Researcher: The target is a DUF465 domain-containing protein from Sphingomonadales, possibly just one domain of it. The binder is a nanobody, and each chain is numbered sequentially.

Target: MSHTPHELVDLFPLATQKIHDLKQSDTHFATLADRYHMLNRHIHRIDTGIEAASDDRTEALKKERLSLLDAVSAALDHAPPSAS

Starting nanobody: QVQLQESGGGLVQPGGSLRLSCAASGYTGKQYGSNWVRQAPGEGREWVSGISVSGGTTYYADSVKGRFTIARDNVKNTLYLLMDSLKSDDTAVYYCARLFYDYSSLNFHIYWGQGTQVTVSS

Computed backbone of the complex, before any changes:
């Protein structure tokens, strides 16, 4: 169970089932979601002081996270509604 | 600081209509996700409707599909829920929950309003 904020289910609460279904059926989406998760946990370690990072590195990681989120959001918009 | 204020609730007869509003004030960065959530007495919270930033994609819980419409006015920073064909089991406190991206912290923040009561009763 994750205590990390900004997870995809926190950001898209009405799309939780759609995210789950896409991760099971679309390997490209699964890779994208996994990359987002890993990056978000990395940022959380920096934000909570567990890992040191420069301001420039932290900014770069957060910008990459936003880019990944935009890609996830676009993939959710193009996927058909979860029928199951 | 961002503050959210819901309005538009009230007492209405079955089959009636209401429009809920959620106005944002204070700092309002990029909006990412905006949602309506309701909680009936003695029940858990139910996510009712949402609207994405990326394409105007809307989401509805099965219990409200075809009856509720979510809309957003980016000029007024206001989220709406248009509720038609109201039923007694729509009675609940309705909250807005809006996700903002703060450019200064480069983080997301979810803000919640205080809620507005909707009562559907004859």
């Amino acid at each position: 169970m994750s205590h990390t904020p900004h997870e995809l289910v926190d950001l898209f609460p009405l799309a939780t089932q759609k995210i789950h279904d896409l991760k099971q059926s679309d390997t490209h989406f699964a890779t994208l979601a996994d990359r987002y998760h890993m990056l978000n946990r990395h940022i959380h370690r920096i934000d909570t002081g567990i890992e040191a990072a420069s301001d420039d590195r932290t900014e770069a990681l957060k910008k990459e996270r936003l880019s990944l989120l935009d890609a996830v959001s676009a993939a959710l918009d193009h996927a058909p509604p979860s029928a199951s | 600081q961002v503050q959210l204020q819901e309005s538009g609730g009230g007492l209405v007869q079955p089959g009636g209509s209401l429009r809920l509003s959620c106005a944002a004030s204070g700092y309002t960065g990029k909006q990412y996700g905006s949602n309506w959530v309701r909680q009936a007495p003695g029940e858990g919270r139910e996510w009712v409707s949402g609207i994405s930033v990326s394409g105007g994609t809307t989401y509805y819980a099965d219990s409200v599909k075809g009856r509720f419409t979510i809309a957003r006015d980016n000029v007024k920073n206001t989220l709406y829920l248009l509720m038609d064909s109201l039923k007694s089991d729509d009675t609940a406190v309705y909250y807005c929950a809006r996700l903002f991206y703060d450019y200064s912290s480069l983080n997301f923040h979810i803000y919640w309003g205080q809620g507005t009561q909707v009562t559907v009763s004859s």

What is the site like?

Modeller: It is mostly helical, with loop residues near the N-terminus, and mixes hydrophobic and charged side chains. All structures and binding effects here are computed predictions, not measurements. Each step mutates the template, meaning the best design so far, and is compared with it.

Researcher: The first mutation is Y32K in CDR1. The starting nanobody has no reliable pose, so the tyrosine's partners are unknown. Would lysine make it a poorer binder?

Modeller: Yes, a poorer one in the prediction. The pose remains uncertain, so contacts cannot say why.

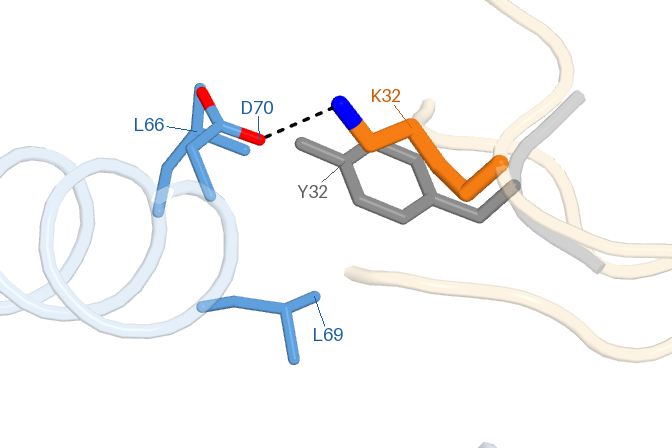
Y32K with target L66, L69 and D70; the old side chain is gray, the new one orange and target residues blue. These views use one predicted model apiece and draw its polar contacts as dashes; some don't hold up in repeat predictions, and the text doesn't count them.

Researcher: In what direction, if any, does S52D move binding? This CDR2 serine also has no assignable partners.

Modeller: Downward, as modelled. The nanobody still has no settled placement to explain it.

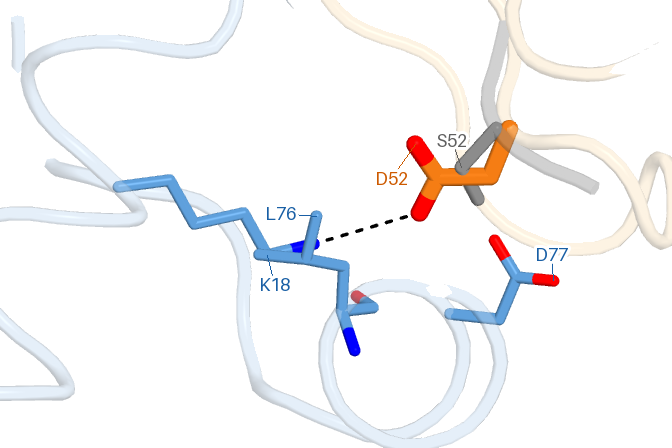
S52D with target K18, L76 and D77, the old binder laid onto the new pose.

Researcher: Does F108L in CDR3, where contacts are equally uncertain, give better affinity than the template has?

Modeller: No, about equal predicted affinity, and the pose is again unresolved.

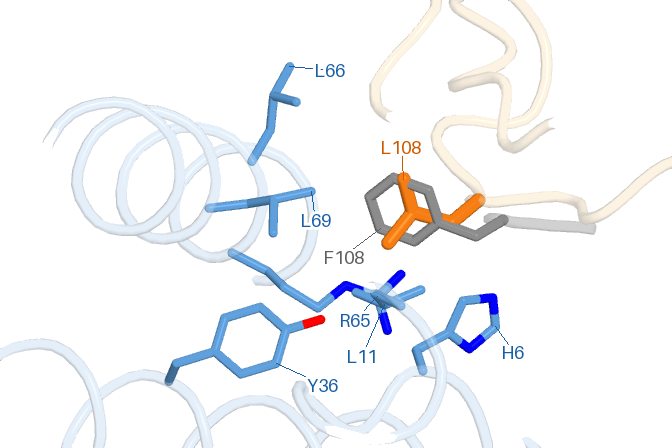
F108L with target H6, L11, Y36, R65, L66 and L69.

Researcher: Is there any benefit from T57N, at a CDR2 threonine with no known partners?

Modeller: No predicted benefit, no harm. The asparagine cannot be placed reliably either.

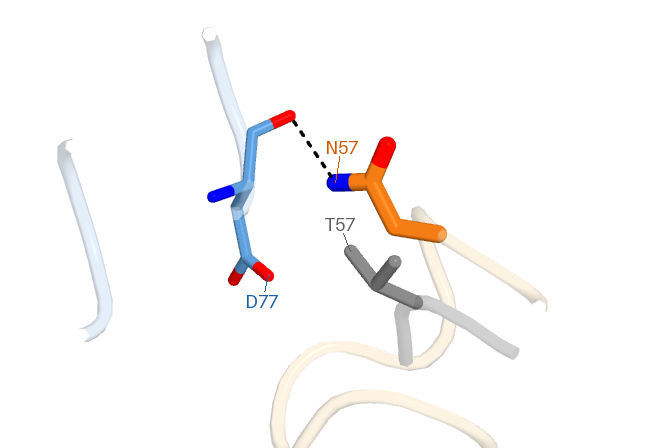
T57N with target D77.

Researcher: Does replacing that same threonine with tyrosine, T57Y, strengthen binding?

Modeller: No, computed binding stays about the same. The tyrosine rests against target K18 without evident gain, and the starting design remains the template.

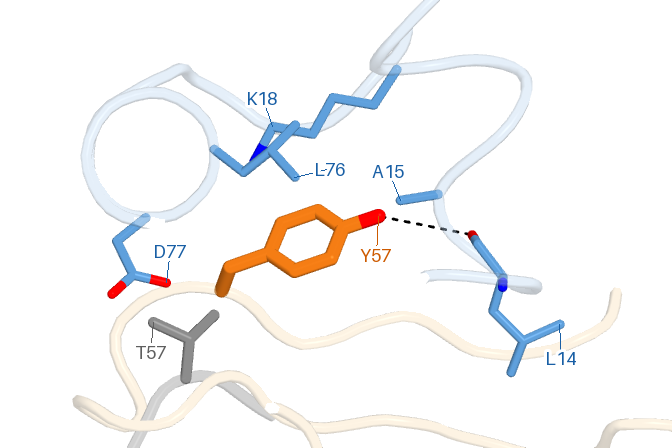
T57Y with target L14, A15, K18, L76 and D77.

Researcher: Rate G56R, at the neighbouring glycine, also without defined contacts: helps, hurts, or neutral?

Modeller: It helps in the prediction and enters the template. The arginine lies against target D77, so a long, positive side chain probably suits this acidic spot.

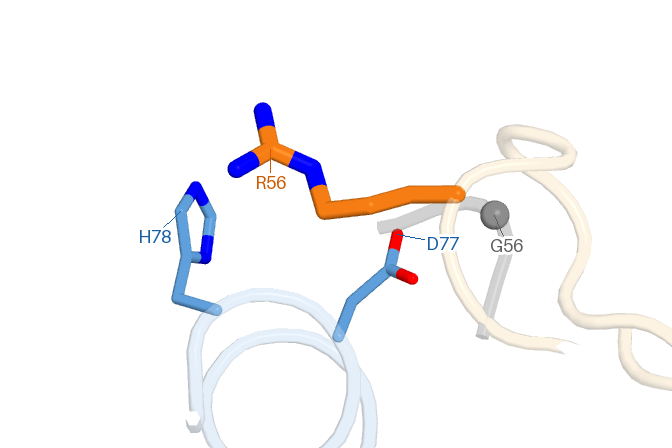
G56R with target D77 and H78, the old binder laid onto the new pose.

Researcher: In this template, CDR3's F108 touches target H6, L11, R65, L66 and L69. Suppose F108P were present. Would the binder be poorer?

Modeller: No, it is predicted to be far better, and the mutation is kept. Proline touches only H6 and L11, adding a backbone hydrogen bond to H6. Binder Y32 trades contact with target L66 for S73, while binder K30 reaches target D70 and binder L99 reaches target F12. The compact, rigid residue may shape the loop so that the whole nanobody seats better.

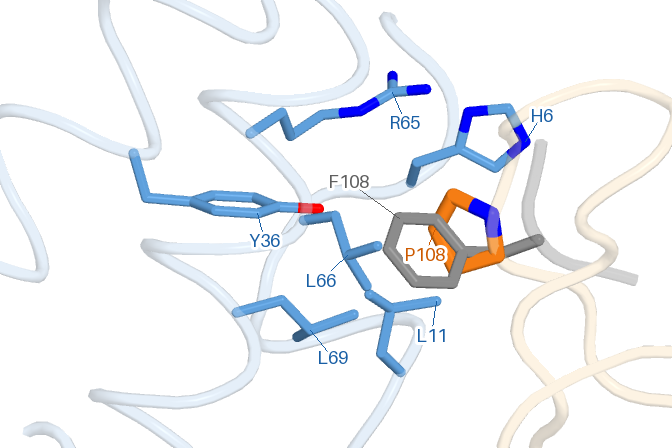
F108P with target H6, L11, Y36, R65, L66 and L69.

Researcher: Y59 in CDR2 rests on target L14 and A15. Which way, if any, does Y59M move binding?

Modeller: Downward, by prediction. Methionine only grazes target K18, and binder R56 loses a hydrogen bond to target H78. The flat ring probably covers that hydrophobic patch better than a flexible chain.

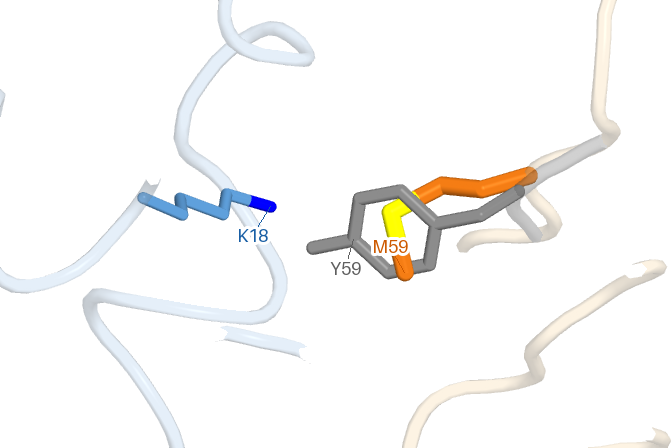
Y59M with target K18, the old binder laid onto the new pose.

Researcher: Back in CDR3, P108 touches target H6 and L11, with its backbone bonded to H6. Does P108Y give better affinity?

Modeller: No, far poorer predicted affinity. Tyrosine recovers phenylalanine's contacts but loses the backbone bond. Binder L99 and N107 leave target F12 and H6 respectively, and binder Y101 loses its hydrogen bond to target K62's backbone. A bulky ring here seems to displace the rest of CDR3.

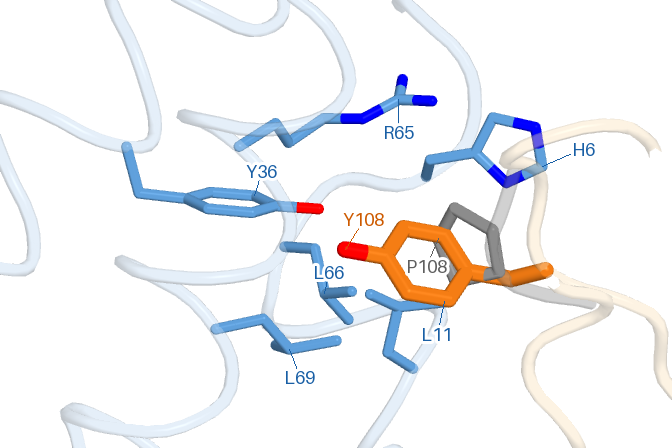
P108Y with target H6, L11, Y36, R65, L66 and L69.

Researcher: CDR1's Y32 lies against target L69, D70 and S73, hydrogen-bonding to D70. Any benefit from Y32H?

Modeller: None. It's a large predicted liability. Histidine still touches L69 and D70 but bonds to S73 instead. The shorter side chain probably cannot replace the link between tyrosine's hydroxyl and the aspartate.

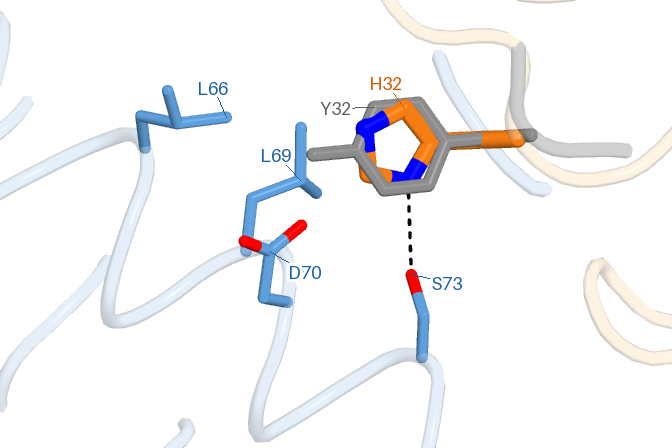
Y32H with target L66, L69, D70 and S73.

Researcher: L106 in CDR3 contacts target E59 and K62, and its backbone bonds to target R65. Does L106Y strengthen binding?

Modeller: No, modelled binding stays about the same, so leucine remains. Tyrosine keeps those contacts, adds target K63 and hydrogen-bonds to E59, while binder R56 loses its bond to target H78. The gains and the loss may cancel.

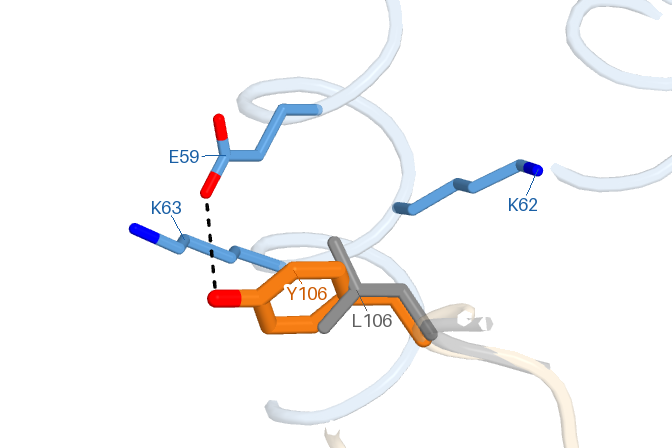
L106Y with target E59, K62 and K63.

Researcher: G33 in CDR1 has no consistent contact with the target. How does G33Q rate?

Modeller: It helps predicted binding and joins the template. Glutamine settles against target F12, binder T57 gains a backbone hydrogen bond to target D77, and binder I110 reaches target P13. The side chain probably fills space that glycine leaves empty.

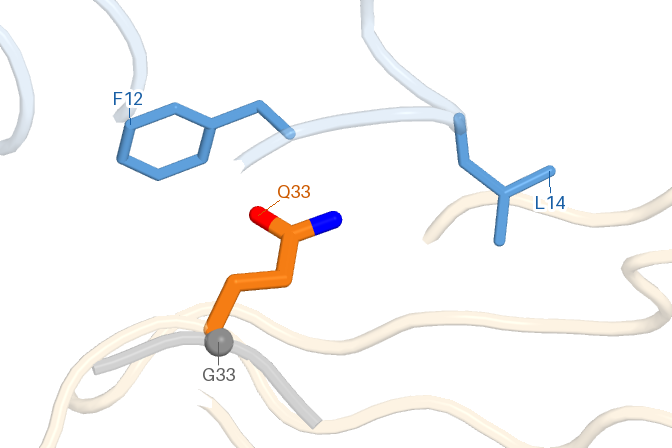
G33Q with target F12 and L14.

Researcher: CDR2's T57 now hydrogen-bonds to target D77 through side-chain and backbone atoms. Would T57Y make this template a poorer binder?

Modeller: Yes, a far poorer one, as computed. Tyrosine touches D77 without those bonds. Binder Y32, R56 and Y59 lose interactions with target D70, H78 and A15 respectively, although CDR3 gains some with target K62 and L69. The same mutation is neutral in the starting design, perhaps because that has no settled network to disrupt.

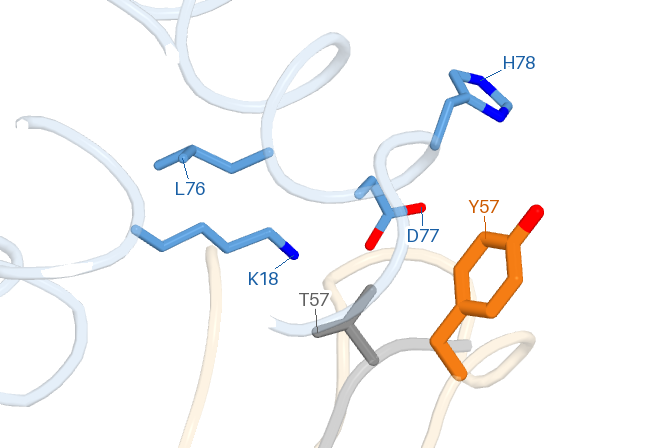
T57Y with target K18, L76, D77 and H78.

Researcher: Y32 in CDR1 now touches target L66, L69, D70 and S73, still bonded to D70. In what direction does Y32L move binding?

Modeller: Downward in the prediction. Leucine keeps only L69, while binder R56 loses its bond to target H78 and binder I110 leaves target P13. With lysine and histidine also worse, the position seems to need tyrosine's combination of ring and hydroxyl.

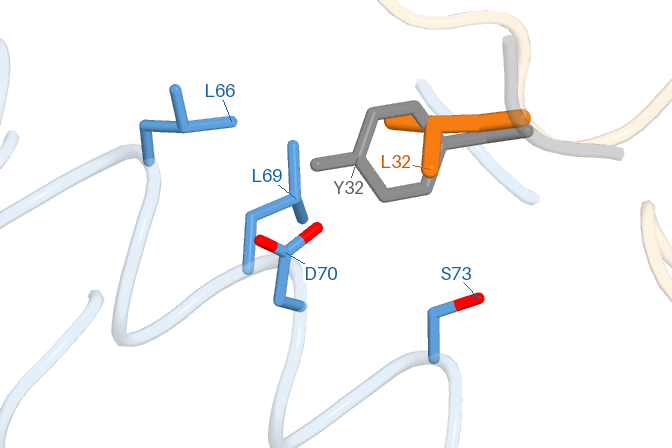
Y32L with target L66, L69, D70 and S73.

Researcher: K30 in CDR1 lies against target D70 and forms a salt bridge with it. Does K30R give better affinity?

Modeller: No, about equal computed affinity, so lysine stays. Arginine preserves the salt bridge, suggesting that either positive side chain serves.

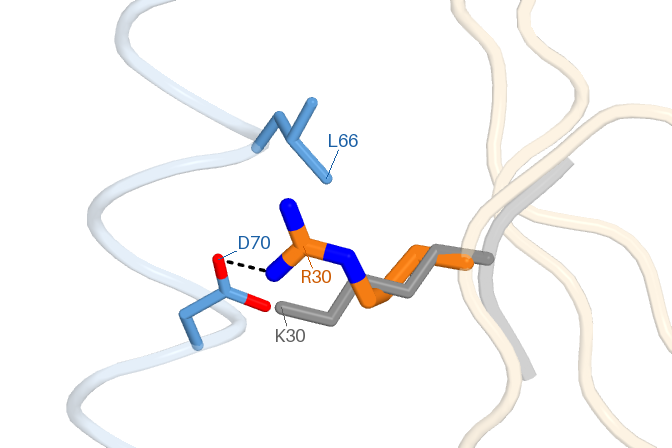
K30R with target L66 and D70.

Researcher: CDR1's N35 only brushes target L14. Any benefit from N35R?

Modeller: None. It's a predicted liability. Arginine presses against target P13 and L14, but binder I110 loses P13, and binder T57 loses its backbone-mediated bonds with target D77. The long side chain may crowd the interface and shift better contacts apart.

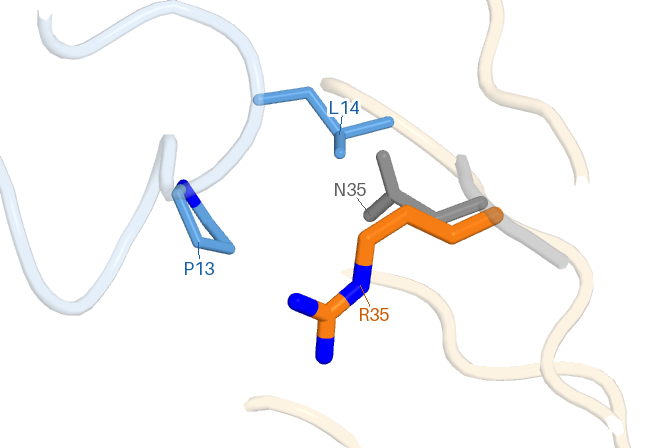
N35R with target P13 and L14.

Researcher: I110 in CDR3 sits against target L11 and P13. Does I110L strengthen binding?

Modeller: No, predicted binding gets weaker. Leucine merely skims target D10, and binder Y101 loses its hydrogen bond to target R65, though binder S105 gains a backbone bond to target K62. The side chains are the same size, so isoleucine's branching probably fits better.

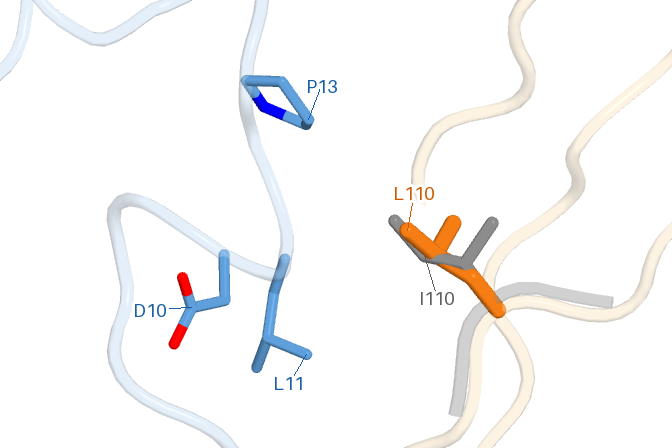
I110L with target D10, L11 and P13.

Researcher: Which design is best overall?

Modeller: The one carrying G33Q, G56R and F108P. Its predicted binding is far better than the starting design's, and its interface is modelled with confidence.

Final nanobody: QVQLQESGGGLVQPGGSLRLSCAASGYTGKQYQSNWVRQAPGEGREWVSGISVSGRTTYYADSVKGRFTIARDNVKNTLYLLMDSLKSDDTAVYYCARLFYDYSSLNPHIYWGQGTQVTVSS

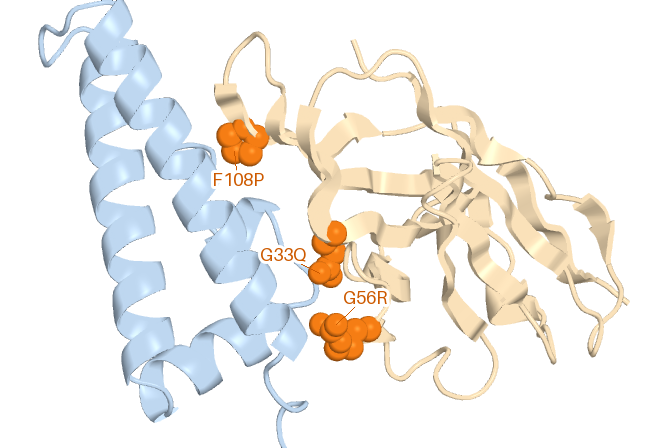
The final complex, with the target pale blue, the binder pale orange and side chains that differ from the start as orange spheres.

Researcher: What does this target want from a binder?

Modeller: Around target H6 and L11 to A15, the predictions favor close shape matching: compact P108 by H6, branched I110 on L11 and P13, Q33 against F12, and aromatic Y59 over L14 and A15. Binder W47 and L99 also cover this patch, though neither is varied.

At target D70, they favor tyrosine at binder position 32 and a positive charge at 30. At target D77, they favor arginine at 56 and a small hydrogen-bonding threonine at 57, alongside binder S52 and S54. Binder Y101, L106 and N107 hold the helix around target R65, with position 106 accepting leucine or tyrosine.

They disfavor aromatic bulk at binder position 108, tyrosine at 57 once its hydrogen bonds have formed, arginine at 35, methionine at 59, leucine at 110 and every replacement tried at 32. Aspartate at 52 also fares worse, in the starting design. A side chain that touches more of the target can still lower predicted binding, so each mutation is best judged across the whole interface.